# Changes to an antibody Fv modelled against a Leifsonia shinshuensis PqqD family protein

Target, a PqqD family protein from Leifsonia shinshuensis (possibly a single domain of it): MVHRHARAVVSVETAAGRWAVADVTDFRQFVLTGTSGALWRSFDGHAPDGELVDRLLAAYPGHPASARAECRALIDELVTLRLLEPTHRPEQEQADDAGNGAAR

Starting Fv, numbered sequentially along each chain: VH: QVQLQESGPGLVAPSQSLSITCTVSGFSLSDGAVNWVRQPPGKGLEWLGMILVYQPNKYNSALKSRLSISKDNSKSQVFLKMNSLHTDDTARYYCARQENAIIRYWGQGTTLTVSS VL: DIVLTQSPASLSASVGETVTITCRASGNIGIYLAWYQQKQGKSPQLLVYYESILVDGVPSRFSGSGSGTQYSLKINSLQPDDFGSYYCQHYYRPPWTFGGGTKLEIK

The two are predicted to dock like this:
């Protein structure tokens, strides 16, 4: 999946890795720090989400085993709250989903 | 493989409280939100709420004064609590995992009957 | 809260027919609509997401369409396995809501 910052959202980096994020249509406000701030910066509307997570984790080779799950949860939550949106209408994807990765 | 399994008391008297447990496997509760949905006999699906990883829970607007969702990451369990039960709360209760905000994987559901 | 109104509430059809189920949203939900199939005595299963994308393994005789506030699920050449209930659901912003459902029965 490829995501971008939602069109209704404005954000500003207030310190390294710290983002103030606001939805201009309903005035929700958020602060993103740590892993969520790093991921937030990386969404460019071009790279697949999995590639962005791989790059982030490669920059921190000592990351905990749970870090990939935390990144997936952050993306799910940013999408759930309409802070991220798909760059364009998603194409039909591979049949294999997160629950069936070993089948073949 | 991703699996969710609900367990609950089956039968409860009116005015009492419900607690249903969702036990998950094949994914971490740190991976994303878990949703609760119910279905009265012969009726449609009703979304109850979700537990998010980082932000406050979201609830069905009509039911939120009676609902509480919590989790225990170490036990891979999500809990639905509902107070002040009515006979109208008789339903099959499902937990479900979402991916990218889309409800994808459903438990088998557990039936709650509220009867005197 | 976004209300989803499904139509019809029930529908009788024969194997081989083509049917269309509609879902109208009370506000603009864009592409954030899913369709679920529920067979008698079973849990719901996701069929369609982002209004038109089929879950892998769903037969191509199923198709979703629509935008904004008007959505449809079309089933060409009905098979015996297609009978059951169908629900639309939005995930534009919480709270999520489901349509009232459409029961598809064999004629």

All structures and effects on binding were computed with a model, and none was measured.

## Candidate 1: VH Q55F/R104A and VL P94L

VH Q55F/R104A with VL P94L was predicted to bind far worse than the starting design, the first incumbent. VH Q55 in CDR-H2 had made a backbone hydrogen bond with target E77 and touched target L81, VL P94 had rested on target T80, and VH R104 had lacked a consistent partner. The model could not place the candidate reliably, so no single change could be blamed.

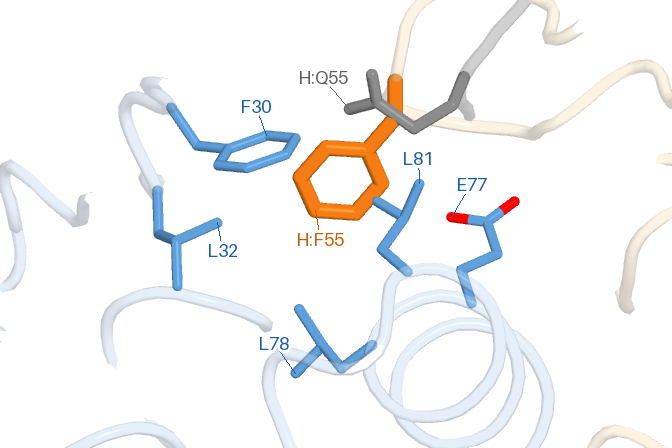
VH Q55F near target F30, L32, E77, L78 and L81, with the old side chain gray, the new one orange and target residues blue. Only one of the repeated predictions is pictured each time, with dashes for its possible hydrogen bonds; the discussion ignores those that don't recur across predictions.

## Candidate 2: VH S30R/R104K and VL L54I

VH S30R/R104K with VL L54I was predicted to be harmless but no improvement, and the incumbent stayed. Arginine at VH 30 only grazed target A69, E70 and A73, as serine had, and VH 104 remained disengaged. VL I54 lost the backbone hydrogen bond to target Q92, which suggested that this bond was dispensable.

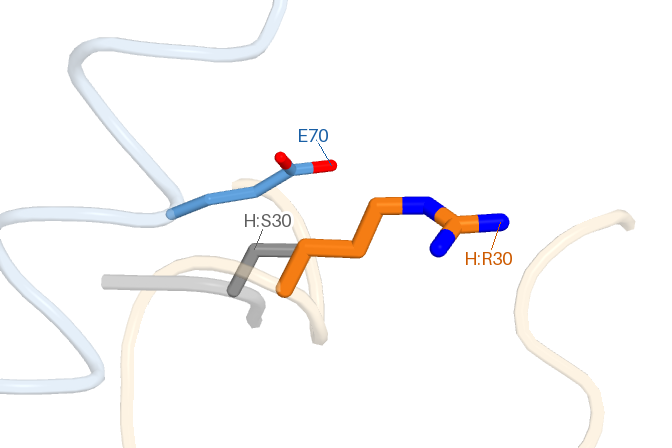
VH S30R beside target E70.

## Candidate 3: VH Q98N and VL D56A

VH Q98N with VL D56A was about as likely to bind as the incumbent, by the model, and was not kept. The shorter amide at VH 98 gave up glutamine's hydrogen bonds to target D76 and T80, and VH V53 and A101 also lost contacts. Meanwhile, VL A56 and Y49 gained hydrogen bonds to target E93, and VL S52 to target Q92. These gains may have offset the losses.

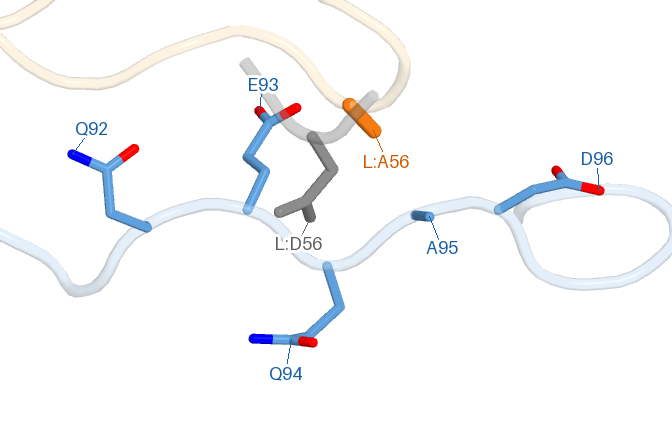
VL D56A alongside target Q92 to D96.

## Candidate 4: VL Y50M/L54F/Y92F

VL Y50M/L54F/Y92F was expected to hurt binding badly and was dropped. VL Y50 had lain against target P86 and P90, VL L54 had bonded to target Q92, and VL Y92 had met target R82 through packing and a backbone hydrogen bond. Aromatic rings pair well with proline, so losing VL Y50 was a plausible cost, but no dependable complex emerged to test this.

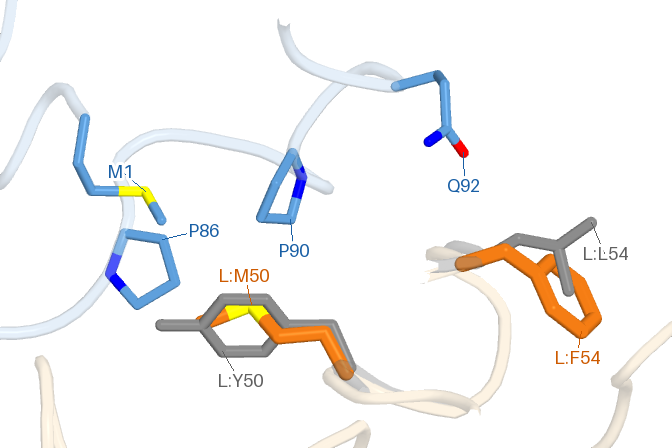
VL Y50M/L54F overlaid on the incumbent's pose, with target M1, P86, P90 and Q92.

## Candidate 5: VH Y105D and VL Y32R

VH Y105D with VL Y32R was predicted to be very harmful, leaving the incumbent in place. VL Y32 in CDR-L1 had nestled against target R82 and P86, and an arginine there might have been repelled by R82. VH Y105 had no regular target partner but could have supported CDR-H3. The candidate's binding mode was unresolved.

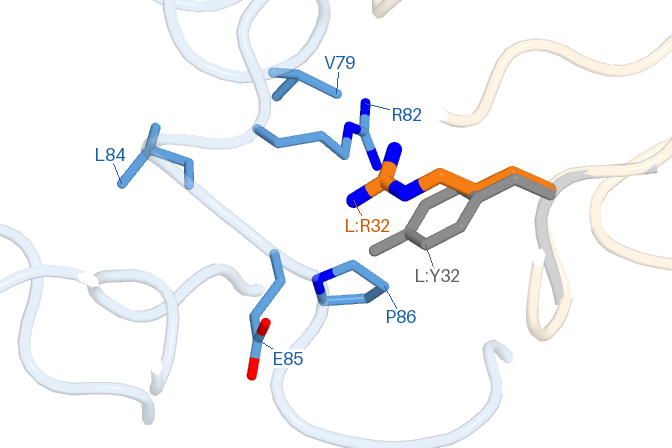
VL Y32R overlaid on the incumbent's pose, near target R82, E85 and P86.

## Candidate 6: VH R97M and VL Y32H

VH R97M with VL Y32H was much less likely to bind, by the model, and was set aside without a credible docked structure. Histidine offered a smaller, more polar ring than tyrosine for target R82 and P86. VH R97 had not engaged the target, although an arginine at the base of CDR-H3 often helps shape that loop.

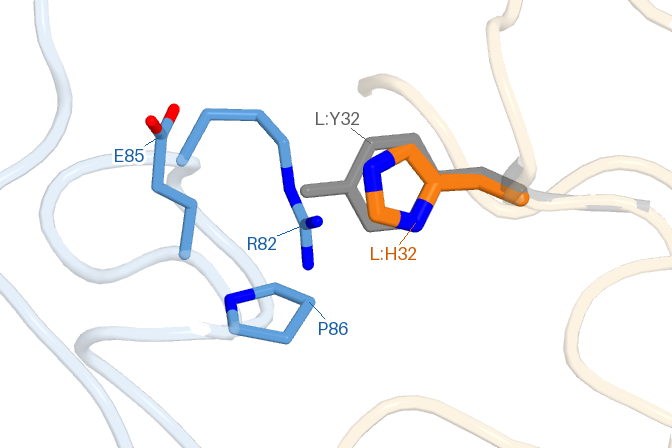
VL Y32H superposed on the incumbent's pose, beside target R82, E85 and P86.

## Candidate 7: VH V53K and VL Y32L/Y92I

VH V53K with VL Y32L/Y92I was predicted to bind much worse and was discarded. It removed both tyrosines that had met target R82 and put a charge where VH V53 had touched target A73. Aliphatic side chains cannot stack with arginine as aromatic rings can, though the uncertain placement left this explanation untested.

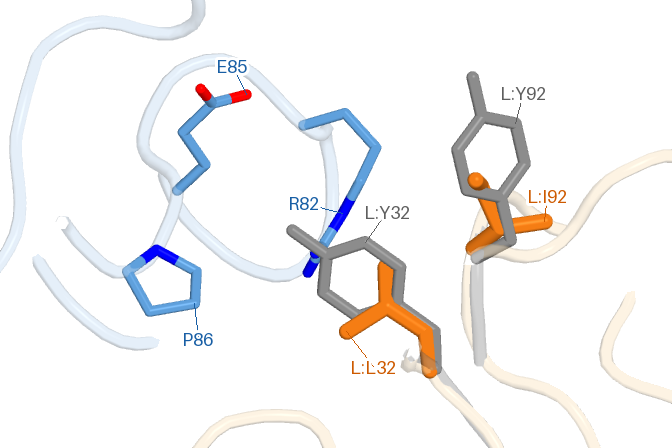
VL Y32L/Y92I overlaid on the incumbent's pose, with target R82, E85 and P86.

## Candidate 8: VH S30W and VL Y91I/R93N

VH S30W with VL Y91I/R93N was expected to hurt binding and was not adopted. VL N93 still touched target R82 but lost arginine's salt bridge to target D26. VL I91 gave up a faint contact with target R82, VL Y92 lost its hydrogen bond there, and VL P94 and W96 left target T80. VH W30 remained peripheral. A loosened CDR-L3 was the likeliest cause, despite a new contact between VL Y49 and target M1.

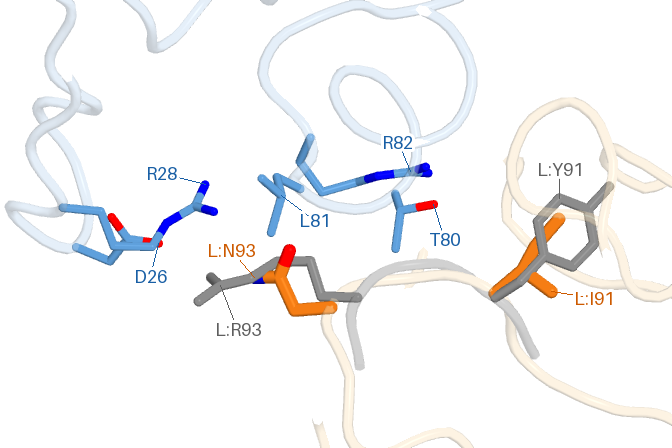
VL Y91I/R93N among target D26, R28, T80, L81 and R82.

## Candidate 9: VH G32M and VL S52D/I53N

VH G32M with VL S52D/I53N was predicted to bind worse, so the incumbent stood. VL D52 gained a salt bridge to target R89, but VL N53 traded isoleucine's packing against target Q92 for glancing contact with target P90 and E91. VH M32 lost glycine's light touch on target A73 and D76, and the Fv shifted. The added ion pair apparently could not compensate.

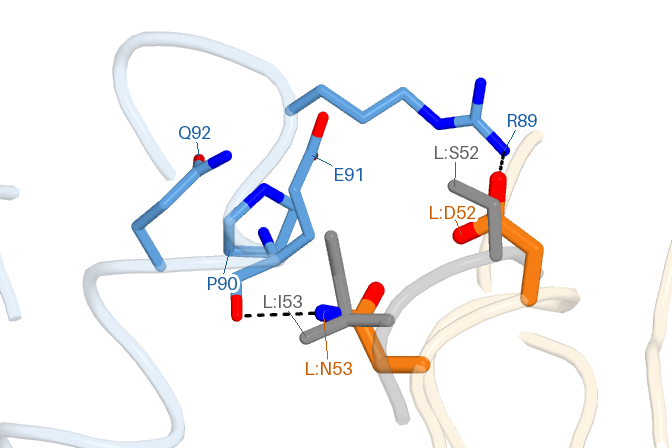
VL S52D/I53N along target R89, P90, E91 and Q92.

## Candidate 10: VH R97W/Q98S/A101K

VH R97W/Q98S/A101K was predicted to be strongly harmful and was rejected. VH Q98 had bonded to target D76 and T80, while VH A101 had fitted against target V79 and T80 with a backbone hydrogen bond to D76. Lysine may have been too large there, or tryptophan may have distorted CDR-H3. The model settled on no arrangement that could distinguish these possibilities.

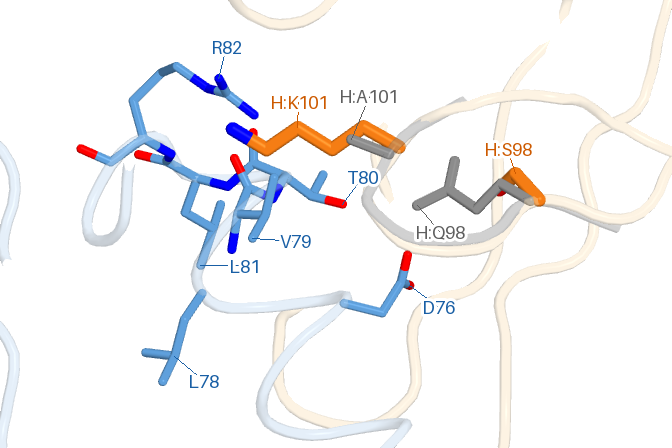
VH Q98S/A101K superposed on the incumbent's pose, near target D76, V79 and T80.

## Candidate 11: VL Y32S/Y50R

VL Y32S/Y50R was far less likely to bind, by the model, and the incumbent remained. The two tyrosines had together covered target R82, P86 and P90. No trustworthy complex was obtained, but every replacement of VL Y32 had now accompanied a large predicted loss. This suggested a need for tyrosine there, although it was never changed alone.

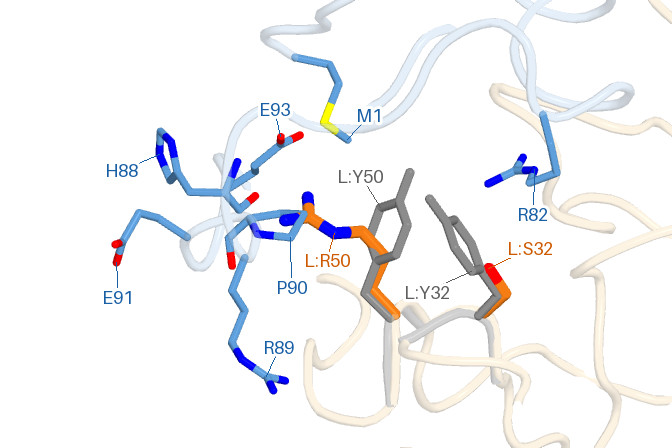
VL Y32S/Y50R overlaid on the incumbent's pose, with target R82, R89 and P90.

## Candidate 12: VH N100Y and VL Y49R

VH N100Y with VL Y49R was expected to hurt severely and went no further. VH N100 had made a backbone hydrogen bond with target D76, which a bulky ring might have disturbed. The framework residue VL Y49 had no lasting target contact. With the candidate's position undetermined, the contacts could not explain the result.

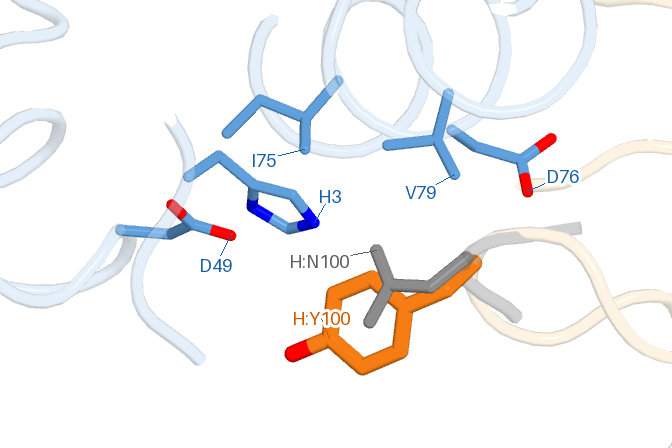
VH N100Y superposed on the incumbent's pose, near target I75, D76 and V79.

## Candidate 13: VH Y54R/Q55F/Q98L

VH Y54R/Q55F/Q98L was predicted to bind better and became the incumbent. Where glutamine had reached only target E77 and L81, VH F55 also contacted target F30, L32, L74 and L78, a nonpolar patch well suited to a phenyl ring. VH R54 kept tyrosine's contact with target L74 and backbone hydrogen bond with E77, and added a hydrogen bond to target S36. VH L98 lost glutamine's hydrogen bonds and merely brushed target T80.

The Fv shifted, moving VH V53 from target A73 to E77 and bringing VL I53 to target P90 and VL R93 to target T25. VH A101 lost its bond to target D76, and VL P94 left target T80. Covering the nonpolar patch probably drove the gain, but candidate 1 had also carried VH Q55F, so the accompanying changes evidently mattered.

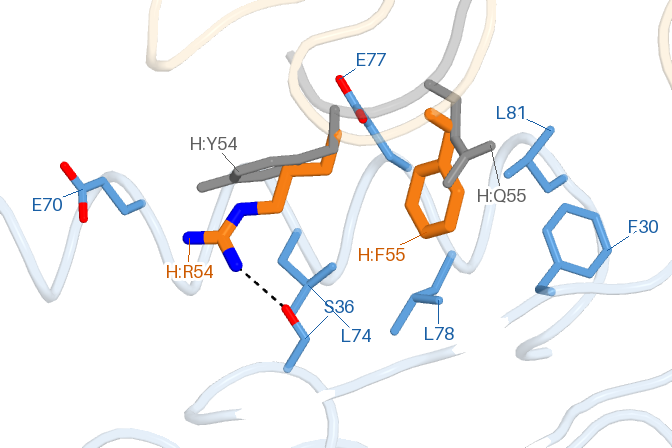
VH Y54R/Q55F among target F30, S36, L74, E77, L78 and L81.

## Candidate 14: VH F55Q/N100S

VH F55Q/N100S was predicted to bind worse than the new incumbent and was not retained. Glutamine at VH 55 regained its backbone hydrogen bond with target E77 but no longer reached target F30, L32, L74 or L78, and VH V53 slipped off target E77. Because VH S100 preserved the bond to target D76, the missing phenyl ring was the more probable cause.

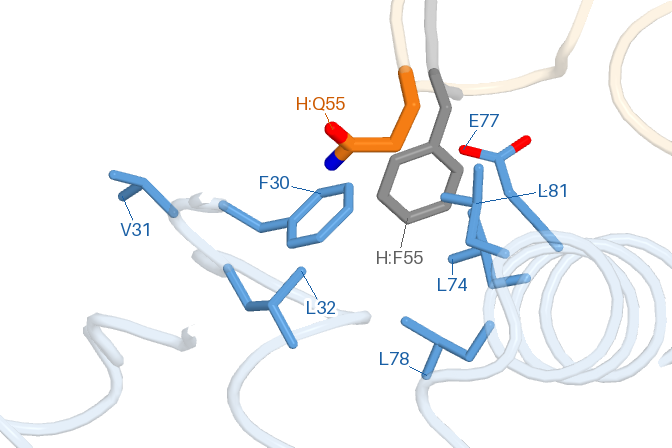
VH F55Q facing target F30, L32, L74, E77, L78 and L81.

## Candidate 15: VH F55E and VL L54G/Y92I

VH F55E with VL L54G/Y92I was expected to hurt greatly, and the incumbent was kept. Glutamate would have brought a negative charge to the nonpolar patch, next to target E77. The VL changes also removed the ring against target R82 and altered the residue bonded to target Q92. The model gave no reliable complex from which to separate these effects.

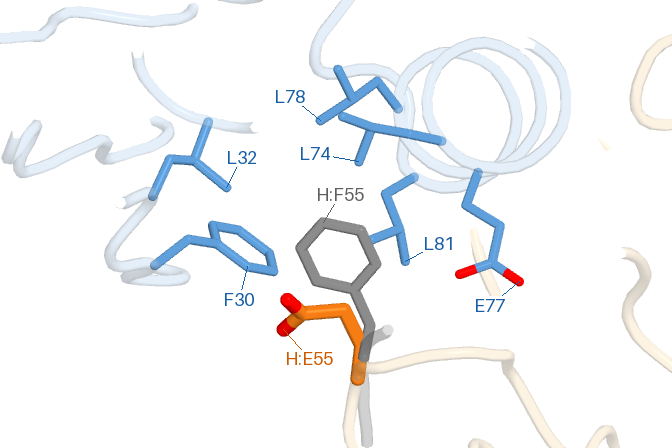
VH F55E overlaid on the incumbent's pose, with target F30, L32, L74, E77, L78 and L81.

## Candidate 16: VH D31T and VL R93K

VH D31T with VL R93K was predicted to be helpful and replaced the incumbent. VH D31, originally paired with target R72, had come to lie against target A69 and near the like charge of E70. Neutral threonine touched both A69 and E70, presumably without that repulsion. VL K93 kept arginine's salt bridges to target D23 and D26, hydrogen bond to T25 and contact with R82. It also packed against the nearby, like-charged target R28, while VL Y92 lost its hydrogen bond to target R82. Neither change was tested alone.

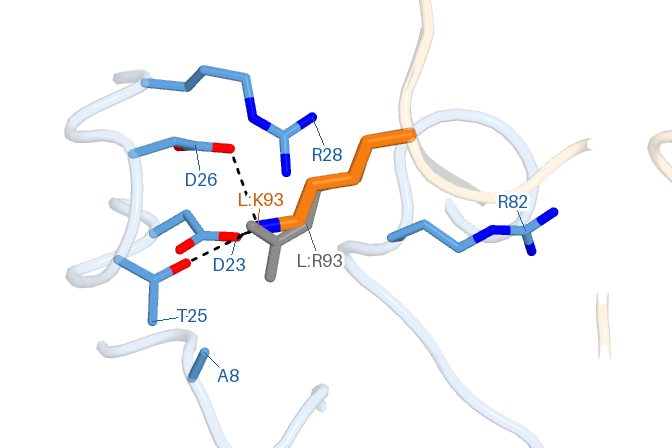
VL R93K among target D23, T25, D26, R28 and R82.

## Final design and what the predictions favored

Candidate 16 was the best design overall, carrying VH D31T/Y54R/Q55F/Q98L and VL R93K. It was predicted to bind better than the starting Fv, with a confidently modelled interface.

Final Fv: VH: QVQLQESGPGLVAPSQSLSITCTVSGFSLSTGAVNWVRQPPGKGLEWLGMILVRFPNKYNSALKSRLSISKDNSKSQVFLKMNSLHTDDTARYYCARLENAIIRYWGQGTTLTVSS VL: DIVLTQSPASLSASVGETVTITCRASGNIGIYLAWYQQKQGKSPQLLVYYESILVDGVPSRFSGSGSGTQYSLKINSLQPDDFGSYYCQHYYKPPWTFGGGTKLEIK

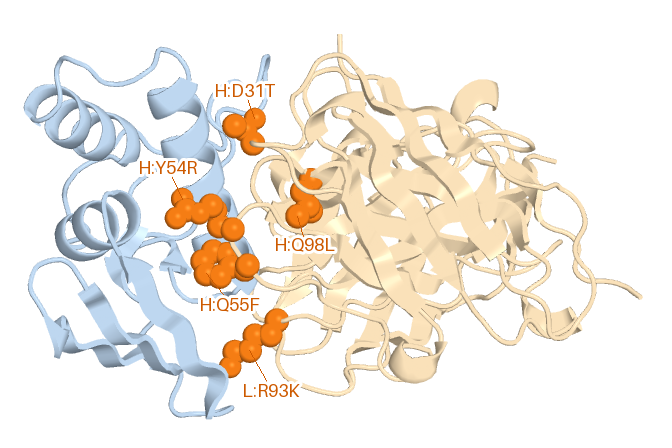
The whole final complex, with the target pale blue, the Fv pale orange and side chains differing from the start as orange spheres.

On VH, the predictions favored phenylalanine at 55 over the target's F30, L32, L74, L78 and L81, alongside an arginine at 54 that reached target S36. A neutral residue suited VH 31 beside target E70. Compact residues at VH 100 and 101 made backbone hydrogen bonds with target D76, while VH M50, VH A101 and VL W96 surrounded target T80.

On VL, they favored tyrosines at 32 and 92 against target R82, tyrosine at 50 and isoleucine at 53 against target P90, and a positive charge at 93 for target D23 and D26. VL E51 paired with target R89 in both the starting and final designs.

Because changes always came in groups, the cautions were inferences too. The predictions argued against polar or acidic residues at VH 55, bulky ones at VH 100 or 101, replacing VH R97, neutralizing VL 93, and giving up the tyrosines at VL 32, 50 or 92.